# Tuning a minibinder against a HIT domain protein

The target was a HIT domain-containing protein from an Oceanospirillaceae bacterium, possibly represented here by a single domain.

Target sequence: MLAQPTDFHLDPRLEADCEFVVDLPISRLLLMNNASVPWFILVPRVDEATEMTHLAMPIQHQLLAEVNQVSQLLEQLYQPQNLNIGALGNVVSQLHIHVIGRFHSDPAWPSPVWGNLPNKPYIASELPKMLDKIRQRLG

Starting binder, 63 residues: VRIYRDGGATVYEFQLSETESVNIYVQIAPRRKVANVFIFLFDDDDPDGVPLELLAAFTVKLR

This is the structural model for those sequences.
């Protein structure tokens, strides 16, 4: 049995900007609330970790497996041209890994998405169905 | 019991059999006053050191 979500402190900016998807074995999986691109975030549930090197190697191995699982889900659901995967800790220092589907038609192409997307939240009434579909594909 | 460091964690390694061990990873977050605990099962003969299984993951509040 994995820890309850309420035992882990998520950075308030991630909480404000993202929707909760599910807790994987070590990561809290989030969906960035911007419908311009499919944009997932994995937050390993290790408090005060800010860098990969703060994680023990088997935790890093498990995190990579979860990143790969989310990447495959993203590919199956959205068929992007490619993925962008990275961690940027300059504003939110809590370690979090982005997995982003990219398209030649997306508003930021070929630039990174940061600072280059319109503000386009998901339609609130449609979000529960979309989240349930994602959860079913992970389970 | 072997005790050592890996990343930010203290590792407590327990031999279960000639070929299997259980390792407890304890990572203290002093500002949050918690310890994040992960328990992995290992095959000692695996040359890559990849765990067989994550047995538990939980957080303990510290005083």
């Amino acid at each position: 049995m994995l820890a309850q979500p309420t035992d882990f402190h998520l950075d308030p900016r991630l909480e404000a900007d993202c929707e909760f998807v599910v807790d994987l074995p070590i990561s809290r999986l989030l969906l960035m609330n911007n419908a311009s691109v499919p944009w997932f975030i994995l937050v390993p549930r290790v408090d005060e970790a800010t860098e990969m090197t703060h994680l023990a190697m088997p935790i890093q191995h498990q995190l990579l497996a979860e990143v790969n699982q989310v990447s495959q889900l993203l590919e199956q659901l959205y068929q992007p041209q490619n993925l962008n995967i990275g961690a940027l800790g300059n504003v939110v220092s809590q370690l979090h890994i982005h997995v982003i589907g990219r398209f030649h038609s997306d508003p930021a192409w070929p630039s990174p998405v940061w600072g280059n997307l319109p503000n386009k939240p998901y339609i609130a009434s449609e979000l529960p169905k979309m989240l349930d579909k994602i959860r079913q594909r992970l389970g | 019991v072997r005790i050592y460091r890996d990343g930010g964690a203290t590792v407590y390694e327990f031999q279960l059999s000639e070929t299997e061990s259980v390792n407890i990873y304890v990572q203290i977050a002093p500002r949050r006053k918690v310890a994040n605990v992960f328990i992995f099962l290992f095959d000692d003969d695996d040359p890559d050191g990849v765990p067989l299984e994550l047995l538990a993951a939980f957080t303990v509040k510290l005083r």

The site combined an acidic loop, carrying target Val46, Asp47 and Glu48, with a largely nonpolar patch formed by target Pro25, Ile26, Ala56, Pro58 and Ile59. The binder approached with its strands, laying Tyr25, Phe38, Phe40, Phe42 and Leu54 over the patch, while its Ala29, Arg31, Arg32, Val34 and Asn36 met the loop. Binder Asp6 hydrogen-bonded to the backbone of target Met57, and binder Gly8 and Gln27 to that of target His54.

All structures and binding effects described here were predicted by computer, not measured in a laboratory. Each mutant was made from the best design so far, and every mutation was in the binder.

## 1. Positions 29 and 40

With lysine in place of Ala29 and leucine in place of Phe40, computed binding went down sharply. Ala29 had rested against target Asp47 and Glu48, and Phe40 against target Pro58 and Ile59. The mutant could not be placed reliably on the target. Lysine might seem suited to an acidic loop, but its bulk, or the loss of the aromatic ring, may have outweighed any attraction.

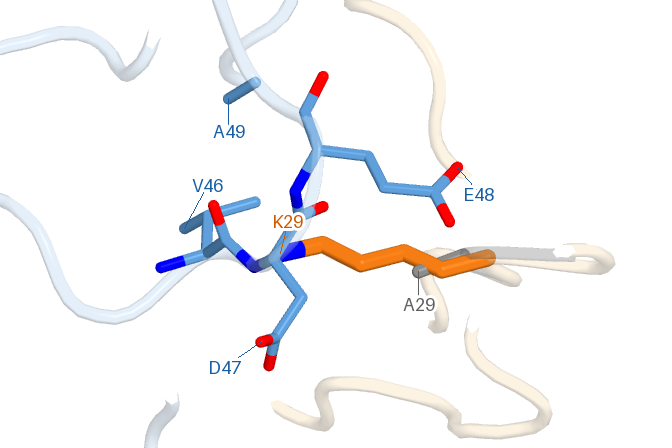
Lysine (orange) in place of Ala29 (gray), overlaid on the earlier design's pose, with target Val46 through Ala49 (blue). The close-ups each come from a single predicted structure, whose polar contacts are dashed; the text counts only contacts that most of the models share.

## 2. Positions 34 and 54

Alanine in place of Val34 and lysine in place of Leu54 sent computed binding far down. Val34 had touched target Asp47, and Leu54 had covered target Pro25. No dependable complex emerged, though shrinking one nonpolar side chain and charging another plausibly weakened the packing.

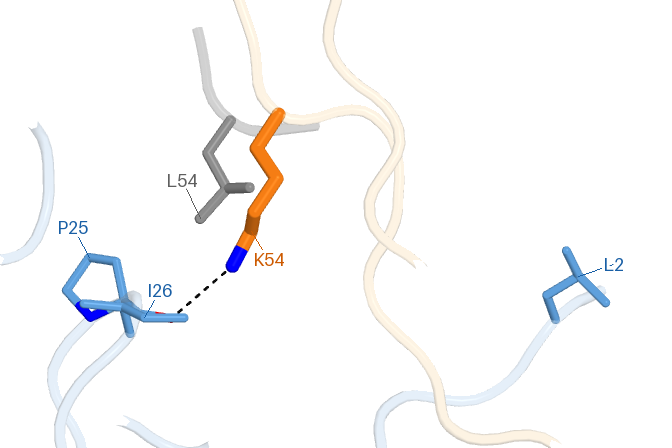
Lysine in place of Leu54, with target Leu2, Pro25 and Ile26.

## 3. Positions 29 and 38

This mutant carried leucine in place of Ala29 and valine in place of Phe38, and its computed binding fell steeply. Phe38 had spanned target Ile26, Val46 and Ile59, linking separate stretches of the chain. Valine was probably too short for that role, and leucine may have crowded the acidic loop, but the new arrangement was too uncertain to tell.

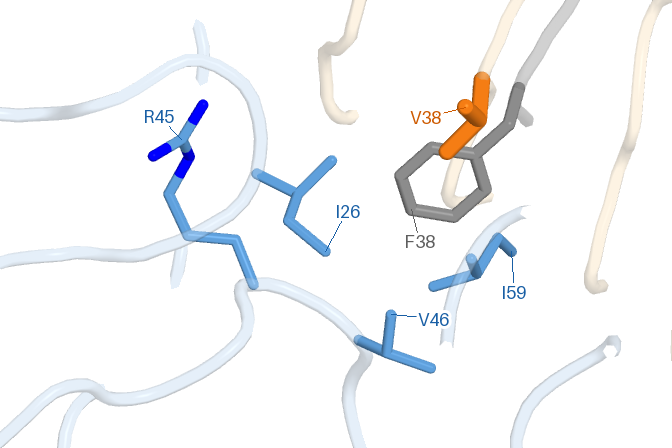
Valine in place of Phe38, with target Ile26, Arg45, Val46 and Ile59.

## 4. Positions 9 and 29

Valine in place of Ala9, together with glutamate in place of Ala29, brought a large drop in computed binding. Ala9 had only grazed target Ala56. Glutamate would have put a negative charge beside target Asp47 and Glu48, making repulsion a reasonable guess, although there was no trustworthy structure to check.

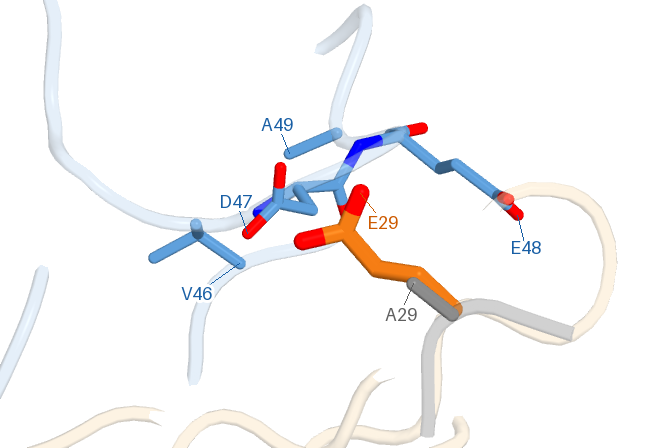
Glutamate in place of Ala29, overlaid on the earlier design's pose, with target Val46 through Ala49.

## 5. Positions 6, 30 and 59

Next came phenylalanine in place of Asp6, arginine in place of Pro30 and asparagine in place of Thr59. Computed binding went far down, leaving the starting design still the best. Pro30 had brushed target Glu48 and Thr59 had lacked a steady partner, whereas Asp6 had hydrogen-bonded to the backbone of target Met57. A phenylalanine side chain cannot do that, which offered one possible explanation, but the mutant's placement was unresolved.

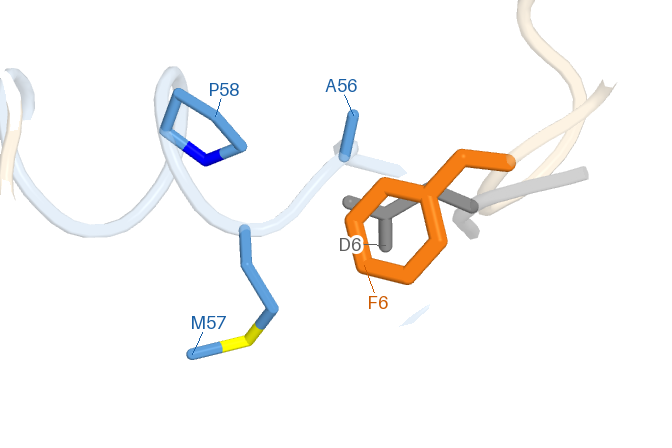
Phenylalanine in place of Asp6, with target Ala56, Met57 and Pro58.

## 6. Positions 36 and 42

With histidine in place of Asn36 and leucine in place of Phe42, computed binding went up. Like asparagine, His36 touched target Val46 and hydrogen-bonded to the side chain and backbone of target Asp47. It also bonded to the backbone of target Arg45 and packed against both Arg45 and Asp47. Leu42 kept the contact with target Pro58, while binder Asp48 and Pro51 gained contacts with target His61.

Histidine's fuller engagement of the loop may have helped, though neither mutation was tested alone. Both were carried forward.

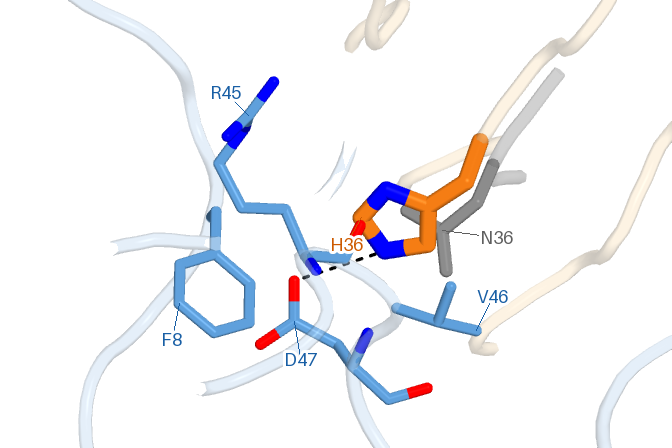
Histidine in place of Asn36, with target Phe8, Arg45, Val46 and Asp47.

## 7. Positions 9, 40 and 57

Valine in place of Ala9, isoleucine in place of Phe40 and glycine in place of Ala57 lowered computed binding greatly. The alanines had made only glancing contacts, but Phe40 had lain across target Pro58, Ile59 and Gln62. The complex could not be modelled reliably. Isoleucine may have covered less surface than the ring, and flexible glycine may have loosened its strand.

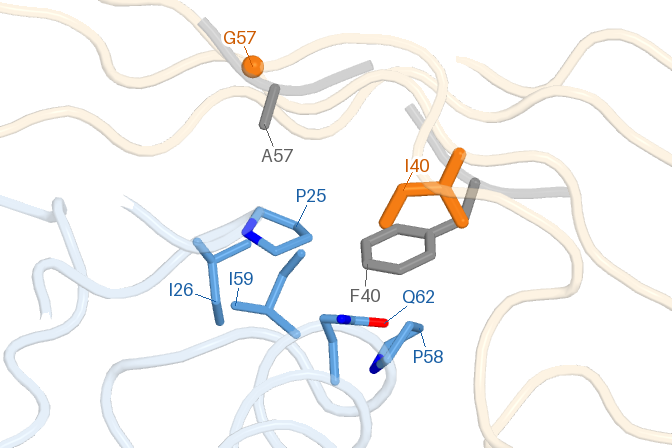
Isoleucine in place of Phe40 and glycine in place of Ala57, with target Pro25, Ile26, Pro58, Ile59 and Gln62.

## 8. Positions 6 and 30

Given glycine in place of Asp6 and threonine in place of Pro30, computed binding dropped heavily. Gly6 lost the hydrogen bond to target Met57 and scarcely reached target Ala56. Thr30 gained a backbone hydrogen bond to target Glu48, which apparently could not offset losing the aspartate, the proline's rigidity, or both.

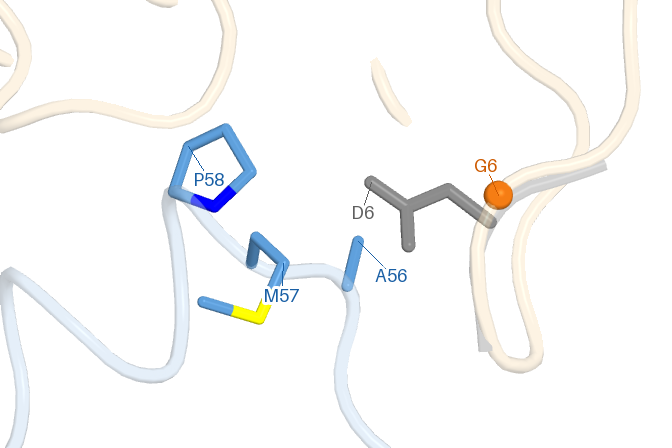
Glycine in place of Asp6, with target Ala56, Met57 and Pro58.

## 9. Positions 20, 32 and 48

This mutant combined arginine in place of Glu20, valine in place of Arg32 and glutamate in place of Asp48. Computed binding rose, and all three entered the best design so far.

Val32 no longer packed against target Glu48, but kept its backbone hydrogen bond to that residue and its contacts with target His9 and Asp47. Arg20 had no steady partner, and the binder's new Glu48 only skimmed target His61, where aspartate had made a backbone hydrogen bond. These contacts did not explain the gain.

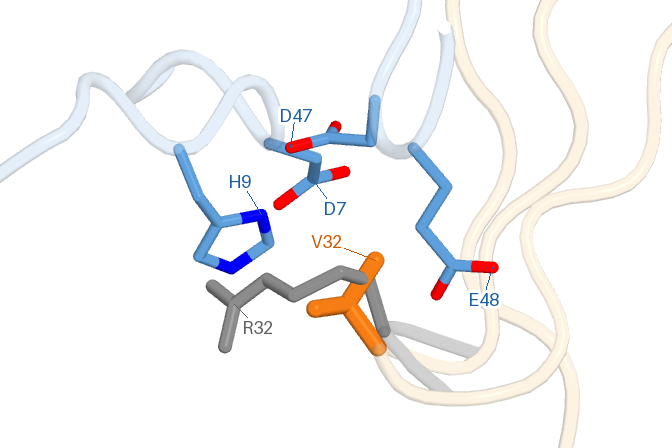
Valine in place of Arg32, with target Asp7, His9, Asp47 and Glu48.

## 10. Positions 6 and 32

Phenylalanine in place of Asp6 and arginine in place of Val32 drove computed binding far down. Phe6 lay against target Ala56 and Met57 without the hydrogen bond, and binder Leu54 lost touch with target Pro25. Arg32 regained its packing against target Glu48. Since earlier best designs had accommodated this arginine, suspicion fell mainly on position 6.

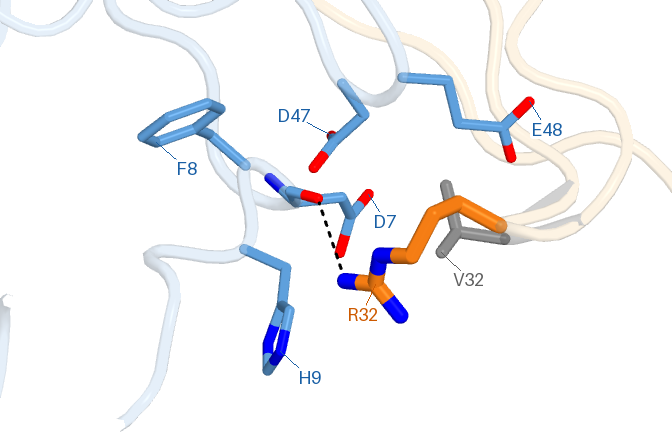
Arginine in place of Val32, with target Asp7, Phe8, His9, Asp47 and Glu48.

## 11. Positions 25 and 27

With tryptophan in place of both Tyr25 and Gln27, computed binding went down by a wide margin. Trp25 retained contact with target Ala56 and Pro58. Trp27 touched target Val46, Ala49 and His54, but hydrogen-bonded to the target backbone at Asp47 instead of His54. Meanwhile, the bonds from binder Asp6 to target Met57 and from binder Gly8 to target His54 disappeared. The larger rings may have pushed that edge of the binder out of position.

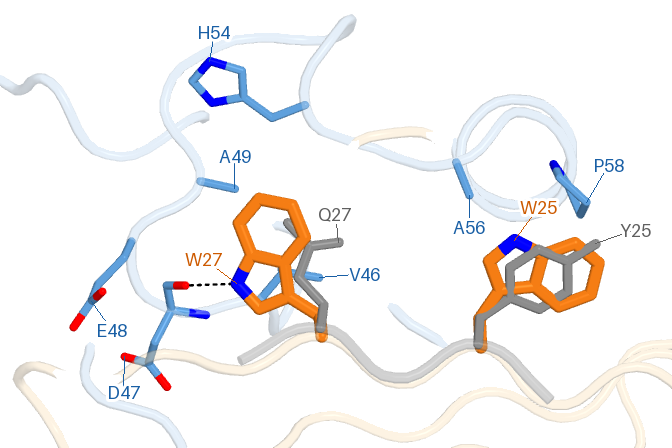
Tryptophan in place of Tyr25 and Gln27, with target Val46 through Ala49, His54, Ala56 and Pro58.

## 12. Positions 6, 36 and 61

The mutations were valine in place of Asp6, leucine in place of His36 and arginine in place of Lys61. Computed binding fell sharply, with no convincing bound arrangement. Arginine preserved the charge of Lys61, which had touched target Asp7. The likelier costs were valine and leucine, whose side chains could not supply the hydrogen bonds to target Met57, Arg45 and Asp47.

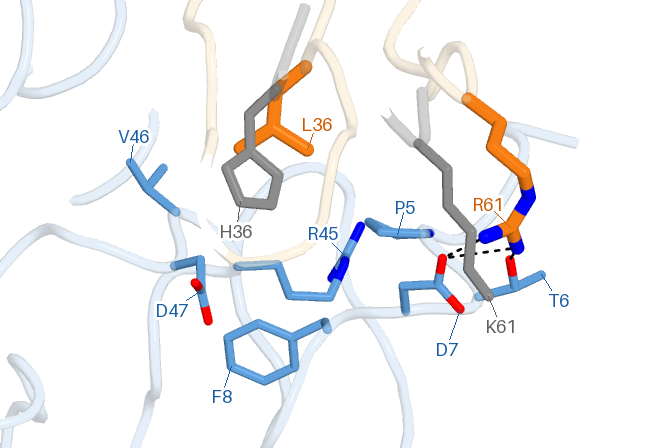
Leucine in place of His36 and arginine in place of Lys61, with target Pro5 through Phe8 and Arg45 through Asp47.

## 13. Positions 6 and 40

Tyrosine in place of Asp6 and histidine in place of Phe40 took computed binding a long way down. The new contacts could not be established. Tyrosine may have been too large to reproduce the bond to target Met57, and histidine too polar for target Pro58 and Ile59.

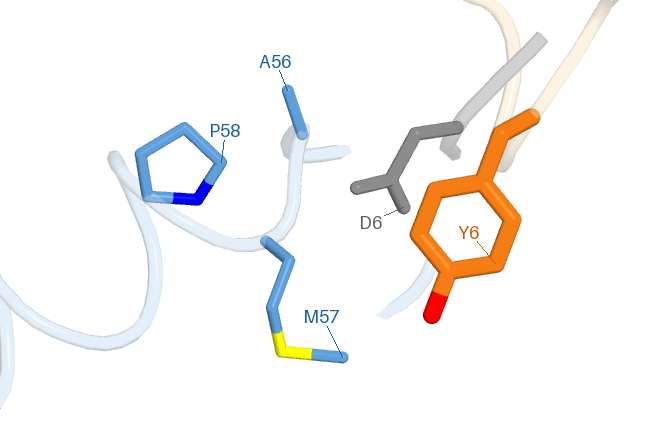
Tyrosine in place of Asp6, with target Ala56, Met57 and Pro58.

## 14. Positions 30 and 36

With lysine in place of Pro30 and aspartate in place of His36, computed binding went down. Lys30 added a backbone hydrogen bond to target Glu48, and binder Val32 exchanged packing against target His9 for target Glu48. Asp36 still bonded to the backbone of target Asp47, but lost the bonds to its side chain and to the backbone of target Arg45. It also brought a negative charge close to that same Asp47, a plausible source of repulsion.

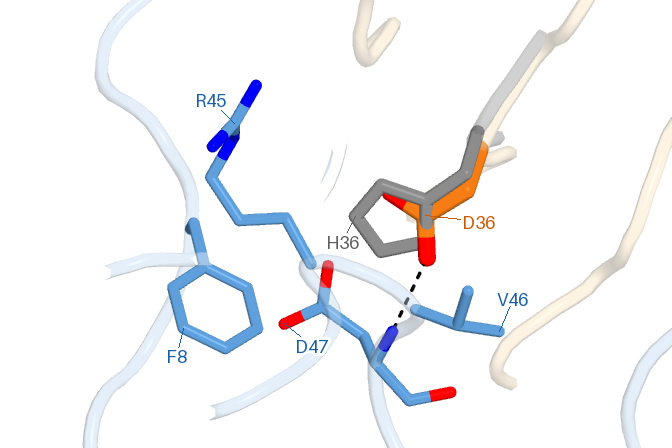
Aspartate in place of His36, with target Phe8, Arg45, Val46 and Asp47.

## 15. Positions 7 and 30

Alanine in place of Gly7 and lysine in place of Pro30 left computed binding essentially unchanged, and neither was kept. Ala7 settled against target His54 and Leu55, which glycine had only brushed. Lys30 again bonded through its backbone to target Glu48, while binder Val34 lost contact with target Asp47. Tolerance of Lys30 here suggested that Asp36 had been the previous mutant's main liability.

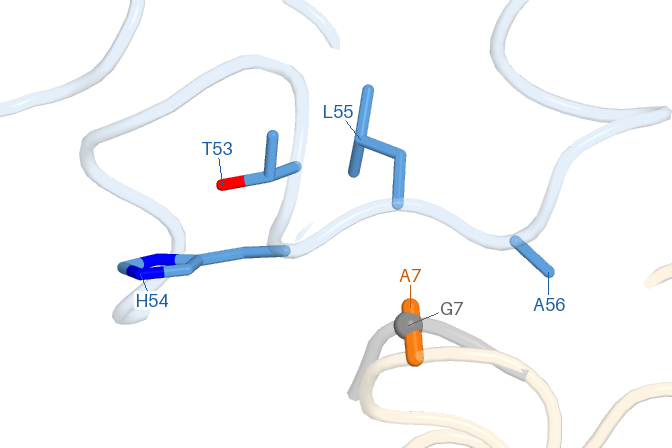
Alanine in place of Gly7, with target Thr53, His54, Leu55 and Ala56.

## 16. Positions 44 and 56

The binder received proline in place of Asp44 and phenylalanine in place of its own Ala56. Computed binding went up, making this the best design so far. Neither position touched the target steadily before or after, so the contacts offered no explanation. Proline might have stiffened its loop, or phenylalanine might have stabilized its strand.

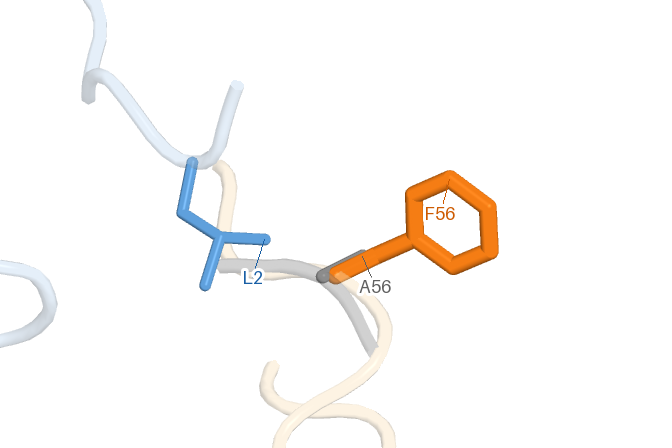
Phenylalanine in place of binder Ala56, with target Leu2.

## 17. Positions 25 and 57

Glutamine in place of Tyr25 and serine in place of Ala57 produced a steep fall in computed binding. Tyr25 had rested on target Ala56 and Pro58, and Ala57 had lightly touched target Pro25. Both mutations introduced more polar side chains opposite nonpolar surface, a possible mismatch that the uncertain structure could not confirm.

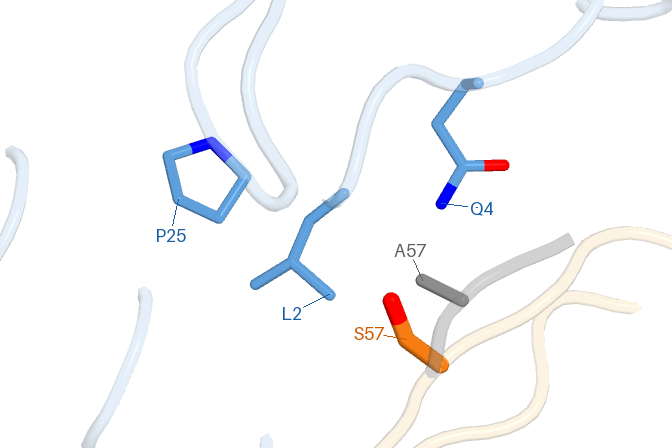
Serine in place of Ala57, overlaid on the earlier design's pose, with target Leu2, Gln4 and Pro25.

## The resulting design

Mutant 16 was the best overall, with computed binding far above that of the start. It carried Arg20, Val32, His36, Leu42, Pro44, Glu48 and Phe56. In its confidently predicted interface, binder Lys61 formed a salt bridge with target Asp7, and binder Glu48, Val50 and Pro51 met target His61.

Final sequence: VRIYRDGGATVYEFQLSETRSVNIYVQIAPRVKVAHVFIFLLDPDDPEGVPLELLFAFTVKLR

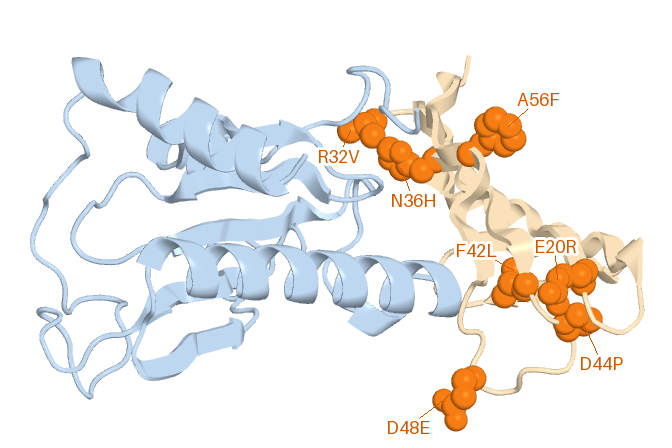
The whole final complex, with the target pale blue, the binder pale orange and side chains that differ from the start as orange spheres.

## What this target wants from a binder

The predictions favored broad nonpolar coverage bordered by hydrogen bonds to the target's backbone. Aromatic side chains at binder positions 25, 38 and 40 covered the surface around target Ile26, Ala56, Pro58 and Ile59, while leucine served at binder positions 42 and 54. Binder Asp6, Gly8 and Gln27 held the target backbone at Met57 and His54. Facing the acidic loop, the favored binder had a hydrogen-bonding histidine at 36, a small alanine at 29 and valines at 32 and 34.

Because mutations always came in groups, these individual preferences remained inferences. On that evidence, the predictions favored keeping binder Asp6 and the aromatic rings at 25, 38 and 40, and avoiding larger side chains at 29, paired tryptophans at 25 and 27, and an acidic or purely nonpolar side chain at 36.